A surface that mixes exposed hydrocarbon with charged side chains poses an awkward chemical problem: a binder must cover the greasy parts without stripping water from charges it cannot pair. The site considered here, on the tRNA threonylcarbamoyladenosine biosynthesis protein TsaE from Burkholderiaceae, was such a surface. All structures and outcomes below were computed, and none was measured.

The target sequence: MPAAPVASVEPLTPLSERVFELPDEAASLAFGERFANALRATRAGLHVHLLGDLGAGKTTLVRATLHALGHTGRVRSPTYTLVEPYRIVPREDDVNELEAPRVYDIYHFDLYRFADPAEWIEAGFREYFDGHALCLVEWPQKAGALIGAPDLSLSLDLAGEGRVLTARAYSARGKDCLDRC

The starting binder, a 124-residue nanobody: QVQLVESGGGSVQAGGSLRLSCAASGSLSNFEYLAWFRQAPGKGREGVAVISEKKYYADAVKGRFTISQDNAKNTLYLQMNSLKPEDTAMYYCAAFNWDPDYTNYADIYNLIYWGQGTQVTVSS

Computed backbone of the complex, before any changes:
């Protein structure tokens, strides 16, 4: 007989869900651009889980998002290093007289090679999730429950030649971002 | 289902020791992972120690804290030595399993069993 939920932790329930059909790579790149714009408008850090099988397009989406945010270099999944940091300097049109300039820190994680979810504790990644950085996590299930709740999850599934992206928001911050996509 | 209750918290001067206990209403041996987390004021909840087939520690507590389990008493412990003011936090025990094929994260998170917490305060 299941007991009442364990105290001090509210059940994790999506605040909203949206489905995006991405029929080809161009649509996936366009979604990355919309996501980047939503992230800029949100102006807060975000913990994002990227879900999908190998080859589902997770890294392509990360690349599209980072390029749209202003990163000009190569983007690869950090399967060996586990995390790759990026720092985005605001564009001139993103700065106005009434607001301080904002440097945007982004951390791209790939946990595929984790052997045991408890390694999350020893890895010291907790400090990257500081409320100000964007954390994009591929294979978050490899850390199990220890990684913590995301603000937003993006699940990519193959659909013919394209993808279906299911986005679920789990916080007010995540919902605000998702609403802008 | 299991309920977890922490005890053993309190105030201590820097350099002192405390032993936290986490008593369970159901068998702790049914869980692959048992853990202690902590949350300092204004900060997020962070993992401190995990016990499974092996013991895992955050760098900040390695060598000072020891996680252990007594199945006969159905209790999880955290022995905390050489305490520092930075260790001041609410400490929580947790119990959970891991399935790497599970993709619905709401279900995963809702299967974590948390205690209510016990306060540890370390003064200079």
């Amino acid at each position: 007989m299941p007991a009442a939920p364990v105290a001090s932790v509210e059940p994790l329930t999506p605040l909203s869900e949206r489905v995006f059909e991405l029929p080809d790579e161009a649509a996936s790149l366009a979604f990355g651009e919309r996501f980047a714009n939503a992230l800029r408008a949100t102006r807060a850090g975000l913990h994002v889980h990227l879900l999908g099988d190998l080859g589902a397009g997770k890294t392509t989406l990360v690349r599209a998002t980072l390029h749209a945010l202003g990163h000009t270099g190569r983007v690869r999944s950090p399967t060996y290093t586990l995390v790759e940091p990026y720092r985005i300097v605001p564009r001139e049109d993103d700065v106005n007289e009434l607001e301080a300039p904002r440097v945007y820190d982004i951390y791209h994680f790939d946990l595929y090679r984790f052997a045991d979810p408890a390694e999350w504790i020893e890895a010291g990644f907790r400090e990257y999730f500081d409320g100000h950085a964007l954390c994009l996590v591929e294979w978050p299930q490899k850390a199990g429950a220890l990684i913590g709740a995301p603000d937003l999850s993006l699940s990519l599934d193959l659909a013919g030649e394209g993808r279906v992206l299911t986005a679920r928001a789990y916080s007010a911050r995540g919902k605000d971002c998702l609403d802008r996509c | 289902q299991v309920q977890l209750v922490e005890s053993g918290g309190g105030s201590v001067q820097a350099g002192g020791s405390l032993r936290l206990s986490c008593a369970a209403s159901g068998s702790l041996s049914n869980f692959e992972y048992l853990a202690w987390f902590r949350q300092a004021p204004g900060k997020g909840r962070e993992g401190v120690a995990v016990i499974s087939e092996k013991k895992y520690y955050a760098d900040a507590v390695k060598g000072r804290f020891t996680i252990s389990q007594d199945n006969a008493k159905n209790t999880l412990y955290l022995q905390m030595n050489s305490l520092k003011p930075e260790d001041t936090a609410m400490y929580y025990c947790a119990a959970f399993n891991w399935d790497p094929d599970y993709t619905n994260y709401a279900d995963i998170y809702n299967l974590i069993y948390w205690g209510q917490g016990t306060q540890v305060t370390v003064s200079s």

Numbering ran sequentially along each chain, with no antibody scheme applied. In the starting model, the binder's CDR1 and CDR2 loops met the target's acidic stretch from Asp116 to Glu122, while CDR3 reached target Leu12 and the region around Ala145. Each step was made on the working design, meaning the best so far, and compared with it.

## Step 1: positions 57 and 109

The binder received valine in place of Tyr57 and glutamate in place of Tyr109. Tyr57, in CDR2, had only grazed target Ile121 and Glu122, while Tyr109, in CDR3, had rested on target Leu12. Frankly, the double mutant looked like a setback in the prediction, and it was dropped.

Both new residues kept the old contacts, which therefore did not explain the loss. A carboxylate beside leucine may have been costly to desolvate, though neither substitution was isolated.

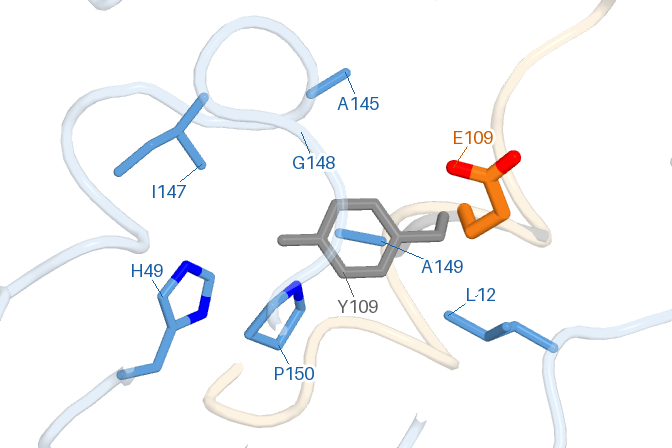
Glutamate in place of binder Tyr109 near target Leu12, Ala145 and Pro150, with the old side chain gray, the new one orange and target residues blue. Only one of the repeated predictions is pictured each time, with dashes for its possible hydrogen bonds; only those that persist from model to model count as bonds in the text.

## Step 2: position 109

Serine went in place of binder Tyr109, whose ring had lain against target Leu12. Taken on its own, the substitution appeared to disfavor predicted binding, so tyrosine stayed.

Serine still touched Leu12, but neighboring binder Asn110 lost its contact with target Pro11 and its hydrogen bond to the Leu12 backbone. A large side chain here probably helped seat the adjacent part of the loop.

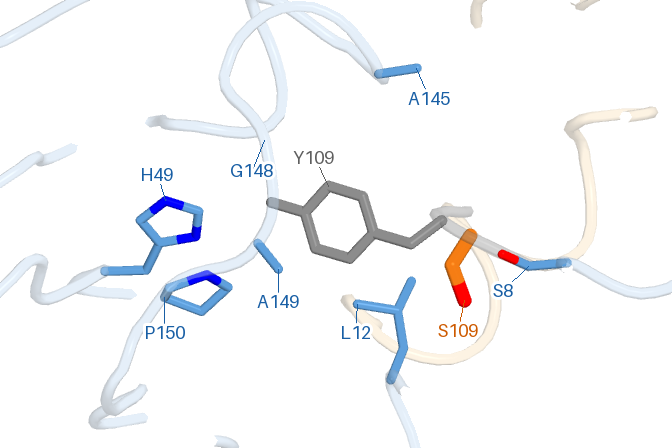
Serine in place of binder Tyr109, near target Ser8, Leu12 and Pro150.

## Step 3: positions 104 and 108

CDR3 received aspartate in place of Asn104, which had no lasting target contact, and leucine in place of Ile108, which had touched target Ala145. As modelled, this variant might well have bound about as tightly as the working design, and it was not adopted.

Asp104 formed a salt bridge with target Arg168 and a hydrogen bond with Tyr170, while Leu108 met target Gly144. Binder Ala106 also reached Tyr170, but binder Arg38 came close to target Arg126. That repulsion, or the cost of desolvating aspartate, may have offset the gains.

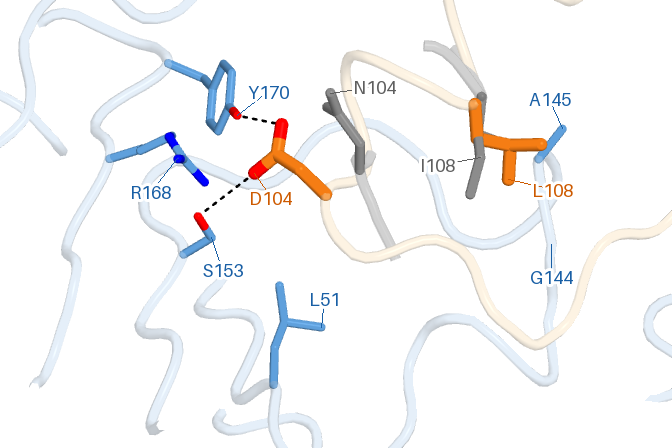
Aspartate in place of binder Asn104 and leucine in place of Ile108, near target Gly144, Ala145, Arg168 and Tyr170.

## Step 4: positions 106 and 109

Glutamate went in place of Ala106 and phenylalanine in place of Tyr109, both CDR3 residues that had leaned on target Leu12. Edited this way, the binder was predicted to bind more strongly, and it became the working design.

Glu106 kept the Leu12 contact, paired its charge with target Arg168, and both touched and hydrogen-bonded to Tyr170. Phe109 spread across target Leu12, Ala145 and the run from Ile147 to Pro150, a largely nonpolar patch that plausibly suited a ring without a hydroxyl. Binder Tyr105 also gained a hydrogen bond to target His49. The credit belonged to the pair of substitutions jointly.

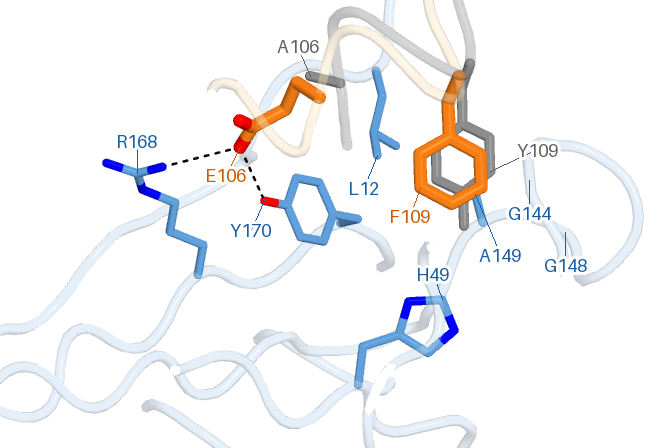
Phenylalanine in place of binder Tyr109 and glutamate in place of Ala106, near target Leu12, Gly148, Arg168 and Tyr170.

## Step 5: positions 100 and 109

CDR3 took valine in place of Pro100, which had brushed target Gln141, and leucine in place of Phe109, which had covered the nonpolar patch. In plain terms, the computed result looked like a move backward, and both were discarded.

Val100 remained marginal, whereas Leu109 reached only target Leu12, and binder Glu106 lost its own contact with that residue. Leucine was probably too small to replace the ring, although removing proline could also have loosened the loop.

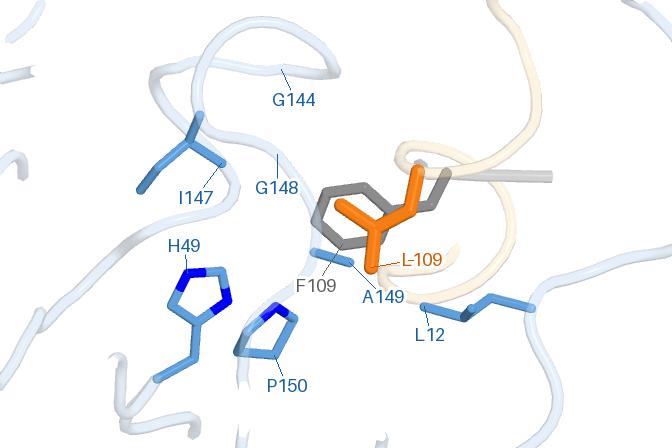
Leucine in place of binder Phe109, near target Leu12 and Ile147 through Pro150.

## Step 6: position 54

Arginine went in place of Lys54, a CDR2 residue with no steady partner on the target. By itself, the substitution appeared neutral for predicted binding, and lysine was retained.

Arg54 made a salt bridge with target Glu122. Meanwhile, the bridge between binder Glu46 and target Arg126 disappeared, as did the contact between binder Glu106 and target Leu12. The new ion pair may have been worth little, since water competes well for surface charges.

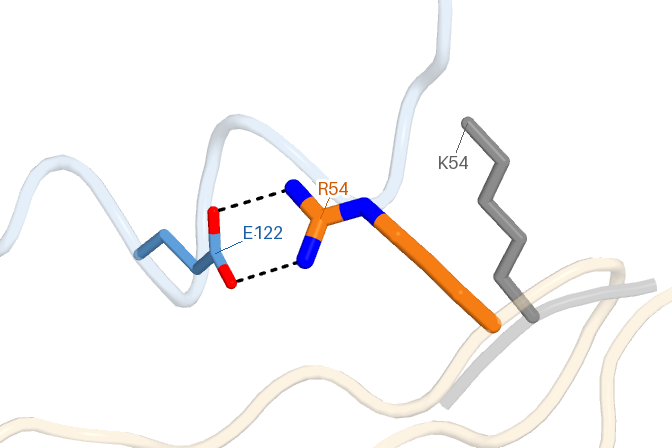
Arginine in place of binder Lys54, near target Glu122.

## Step 7: position 108

Leucine in place of binder Ile108 was now tried singly; in the working design, isoleucine touched target Gln141 and Gly144. Taken alone, the variant was expected to bind about as tightly as the working design, which stayed unchanged.

Leu108 held on to Gln141 but not Gly144. The position seemed indifferent to how its aliphatic side chain was branched.

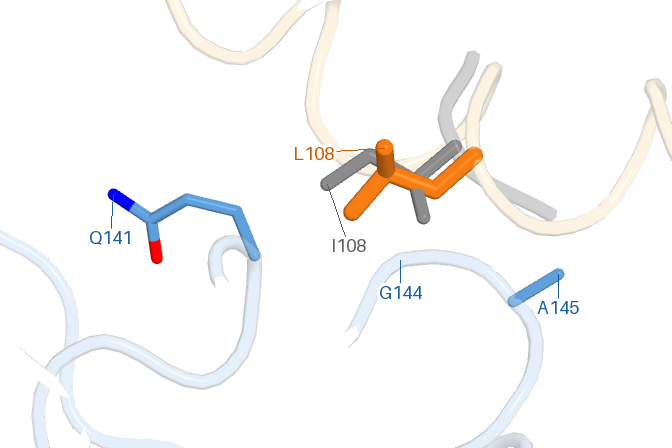
Leucine in place of binder Ile108, near target Gln141, Gly144 and Ala145.

## Step 8: position 33

CDR1 received leucine in place of Tyr33, which had hydrogen-bonded to target Asp116 and lain against both Asp116 and Pro117. With this substitution, the binder was computed to bind more strongly, and leucine was carried forward.

Leu33 touched only Pro117, but Asp116 found other partners. Binder Ser52 gained a hydrogen bond to it, and binder Tyr56 settled against it and recovered the hydrogen bond seen at the start. The smaller residue probably preserved nonpolar contact with proline while letting CDR2 hydroxyls satisfy the carboxylate.

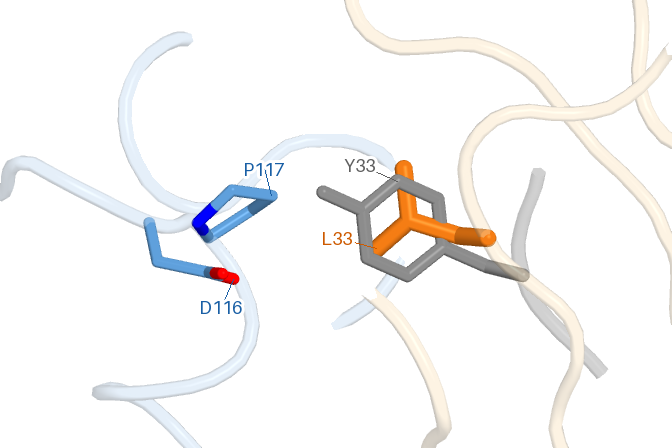
Leucine in place of binder Tyr33, near target Asp116 and Pro117.

## Step 9: position 54

Arginine in place of binder Lys54 returned on the Leu33 background, where lysine still lacked a steady target contact. Honestly, the modelled mutant looked like a wash, and it was left behind.

The salt bridge to target Glu122 formed again, this time with no contacts lost elsewhere. This strengthened the inference that the ion pair itself added little.

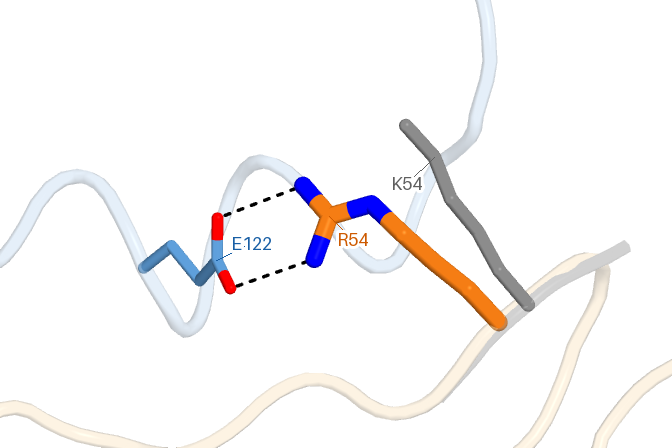
Arginine in place of binder Lys54, shown with target Glu122.

## Step 10: positions 106 and 109

The binder took proline in place of Glu106 and tyrosine in place of Phe109. Glutamate had engaged target Leu12, Arg168 and Tyr170, and phenylalanine the nonpolar patch. Taken together, the substitutions appeared to disfavor predicted binding heavily, and neither was kept.

Pro106 had no stable target contact, the binder shifted its pose, and its Tyr105 left target Ser153. Tyr109 still covered much of the patch and hydrogen-bonded to the target Gly148 backbone. Proline, which removed a charge and constrained the backbone, was a plausible cause, but tyrosine could not be cleared.

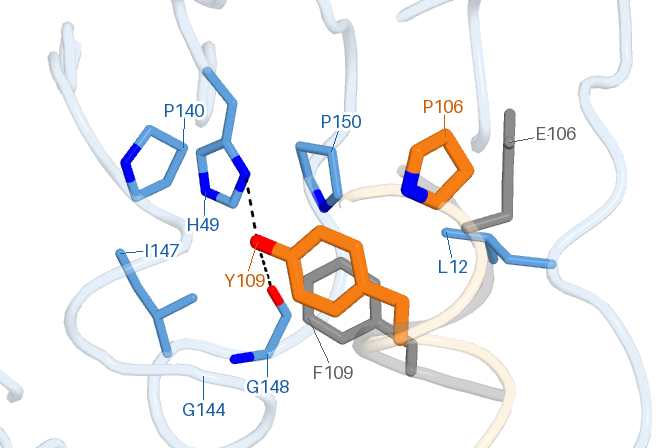
Tyrosine in place of binder Phe109 and proline in place of Glu106, near target Leu12, His49, Gly148 and Pro150.

## Step 11: positions 56 and 106

Arginine went in place of binder Tyr56 and methionine in place of Glu106. Tyr56 had hydrogen-bonded to target Asp116 and lain along Ala118, Glu119 and Glu122; Glu106 had made polar bonds to target Arg168 and Tyr170. By the prediction, this variant might well have bound less tightly than the working design, so it was set aside.

Arg56 formed salt bridges with Asp116 and Glu122. Met106 still touched target Leu12 and Tyr170 but lacked the polar bonds. Binder Tyr105 lost target Pro150 and Tyr170, and binder Tyr102 lost target Gln141. The new charge pairs apparently did not repay a looser CDR3.

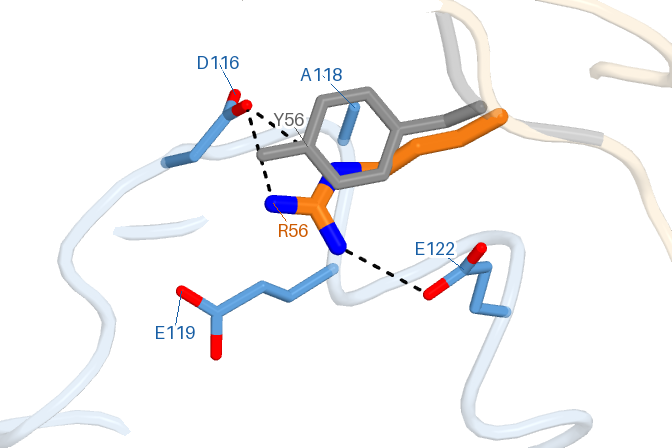
Arginine in place of binder Tyr56, near target Asp116, Ala118, Glu119 and Glu122.

## Step 12: position 105

CDR3 received arginine in place of Tyr105, which had hydrogen-bonded to target His49 and sat among His49, Leu51, Pro150, Ser153 and Tyr170. So altered, the binder was predicted to bind far less strongly, and tyrosine remained.

The variant could not be placed reliably on the target, leaving its contacts unknown. A flexible cation was presumably a poor match for a niche that had held a flat, neutral ring.

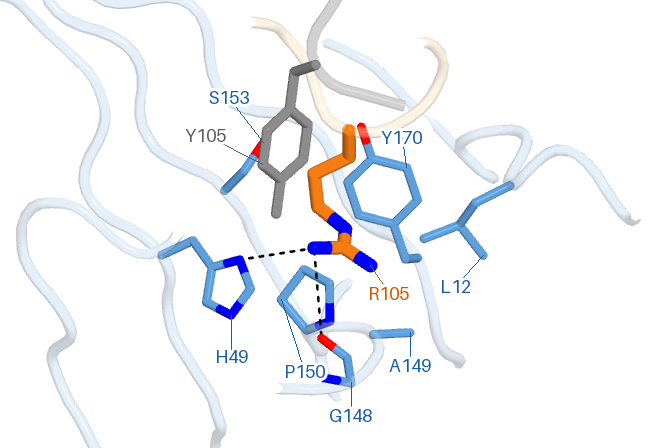
Arginine in place of binder Tyr105, with target His49, Pro150, Ser153 and Tyr170.

## Step 13: positions 109 and 112

Leucine went in place of binder Phe109, the ring on the nonpolar patch, and tyrosine in place of Ile112, which had touched target Ala145. Frankly, this mutant looked like a long stride backward in the computation, and it was rejected.

Leu109 again reached only target Leu12, Tyr112 stayed on Ala145, and binder Tyr105 lost target Pro150, Ser153 and Tyr170. Losing the ring at 109 probably hurt, as in step 5, and extra bulk at 112 may have compounded the damage.

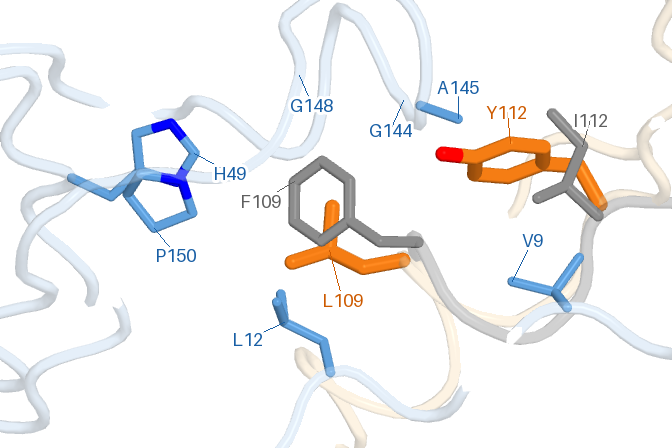
Leucine in place of binder Phe109 and tyrosine in place of Ile112, near target Leu12, Ala145 and Pro150.

## Step 14: positions 111 and 112

CDR3 took asparagine in place of Leu111, which had no persistent target contact, and valine in place of Ile112, which had rested on target Ala145. As a pair, they appeared to favor predicted binding, and both entered the working design.

Asn111 found no steady partner and Val112 only skimmed Ala145, so the contacts did not explain the gain. An effect on loop shape was possible, but could not be assigned to either substitution.

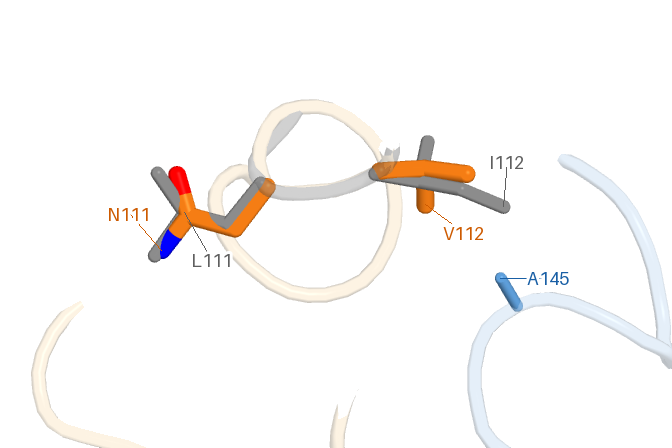
Valine in place of binder Ile112 and asparagine in place of Leu111, with target Ala145.

## Step 15: positions 96 and 109

Threonine went in place of Phe96 and tyrosine in place of Phe109. These CDR3 rings had covered target Ala145 and Leu146, and the adjoining nonpolar patch, respectively. As modelled, the variant might well have bound far less tightly than the working design, and it was dropped.

Thr96 lost steady contact, and Tyr109 retained only target Leu12, Gly148 and Ala149. Binder Trp98 lost target Ala115 and a hydrogen bond to the Lys142 backbone, while binder Tyr102 left target Gln141. Smaller or more polar side chains likely weakened the nonpolar packing that supported the loop.

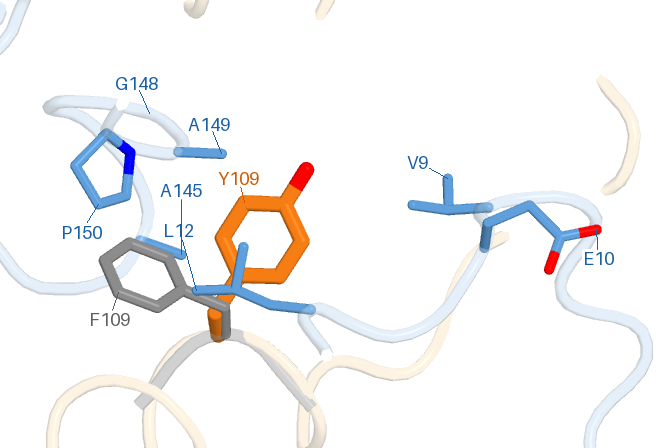
Tyrosine in place of binder Phe109, near target Leu12, Ala145, Gly148 and Ala149.

## Step 16: positions 58 and 106

The binder received isoleucine in place of Ala58 and tyrosine in place of Glu106. Ala58, in CDR2, had grazed target Ile121. Glu106 by now touched target Leu12, Pro14 and Tyr170, hydrogen-bonding to the last without a steady Arg168 bridge. With these substitutions, the binder was expected to bind much less strongly, and neither was retained.

Ile58 pressed against Ile121, and Tyr106 met Leu12 and hydrogen-bonded to Arg168. Binder Pro100 and Tyr102 gained contacts too, but Tyr105 lost target Pro150 and Tyr170, and Trp98 lost target Ala115. The added bulk may have displaced CDR3, trading valuable contacts for lesser ones.

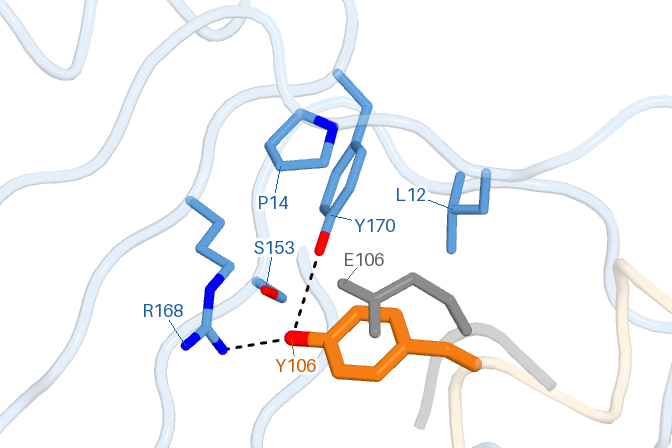
Tyrosine in place of binder Glu106, near target Leu12, Pro14, Arg168 and Tyr170.

## Step 17: position 105

Glycine went in place of binder Tyr105, which had still occupied the niche formed by target His49, Leu51, Pro150, Ser153 and Tyr170. Honestly, the prediction made this mutant look like a major setback, and the working design stood.

Gly105 scarcely reached target Leu12 and Leu51. Binder Pro100, Ile108 and Phe109 picked up contacts, while Trp98 and Tyr102 lost some. Together with the arginine result, this suggested that the niche needed the fit of tyrosine, which side-chain length alone could not supply.

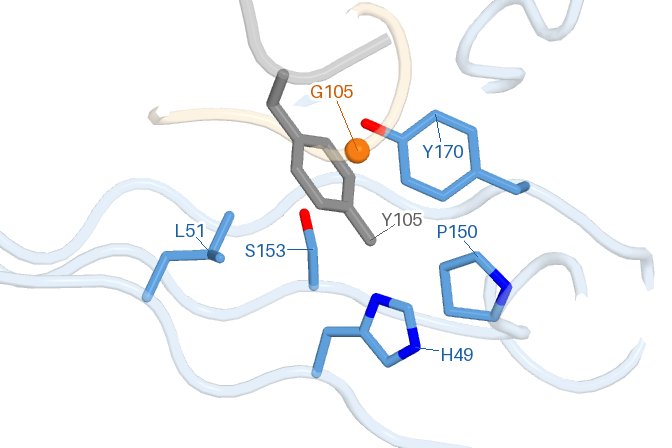
Glycine in place of binder Tyr105, near target His49, Leu51, Pro150, Ser153 and Tyr170.

## The resulting design

The best design overall was that of step 14: QVQLVESGGGSVQAGGSLRLSCAASGSLSNFELLAWFRQAPGKGREGVAVISEKKYYADAVKGRFTISQDNAKNTLYLQMNSLKPEDTAMYYCAAFNWDPDYTNYEDIFNNVYWGQGTQVTVSS

It carried leucine in place of Tyr33, glutamate in place of Ala106, phenylalanine in place of Tyr109, asparagine in place of Leu111 and valine in place of Ile112. It was predicted to be far better than the start, with a confidently modelled interface.

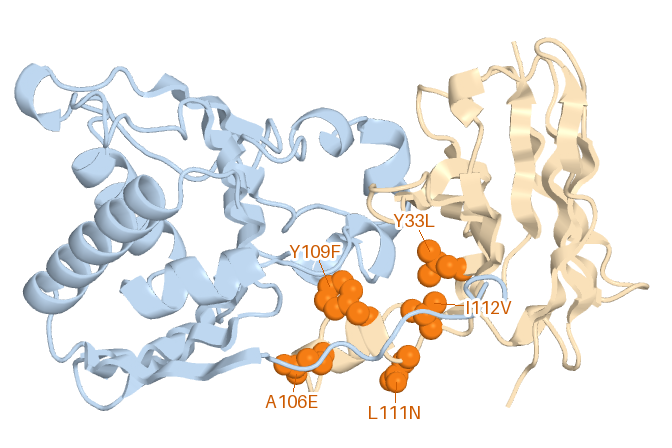
The whole final complex, with the target pale blue, the binder pale orange and the side chains that differ from the start as orange spheres.

The predictions favored an interface carried by aromatic residues in CDR3. The clearest case was tyrosine at 105, beside target His49. Phenylalanine at 109, spanning target Leu12 and the patch around Gly148, and phenylalanine at 96, on target Ala145 and Leu146, were supported by paired substitutions, as was glutamate at 106 facing target Tyr170. Binder Trp98 and Asn110 bonded to the target backbone but were never varied.

Elsewhere, the predictions preferred leucine at 33 against target Pro117, with the hydroxyls of binder Ser52 and Tyr56 serving target Asp116, and they preferred asparagine at 111 together with valine at 112. They gave no reward for an extra salt bridge from position 54. The changes they argued against were replacing Tyr105, making 109 small or charged, and the combinations that gave up Phe96 or Glu106, even when new contacts appeared in exchange.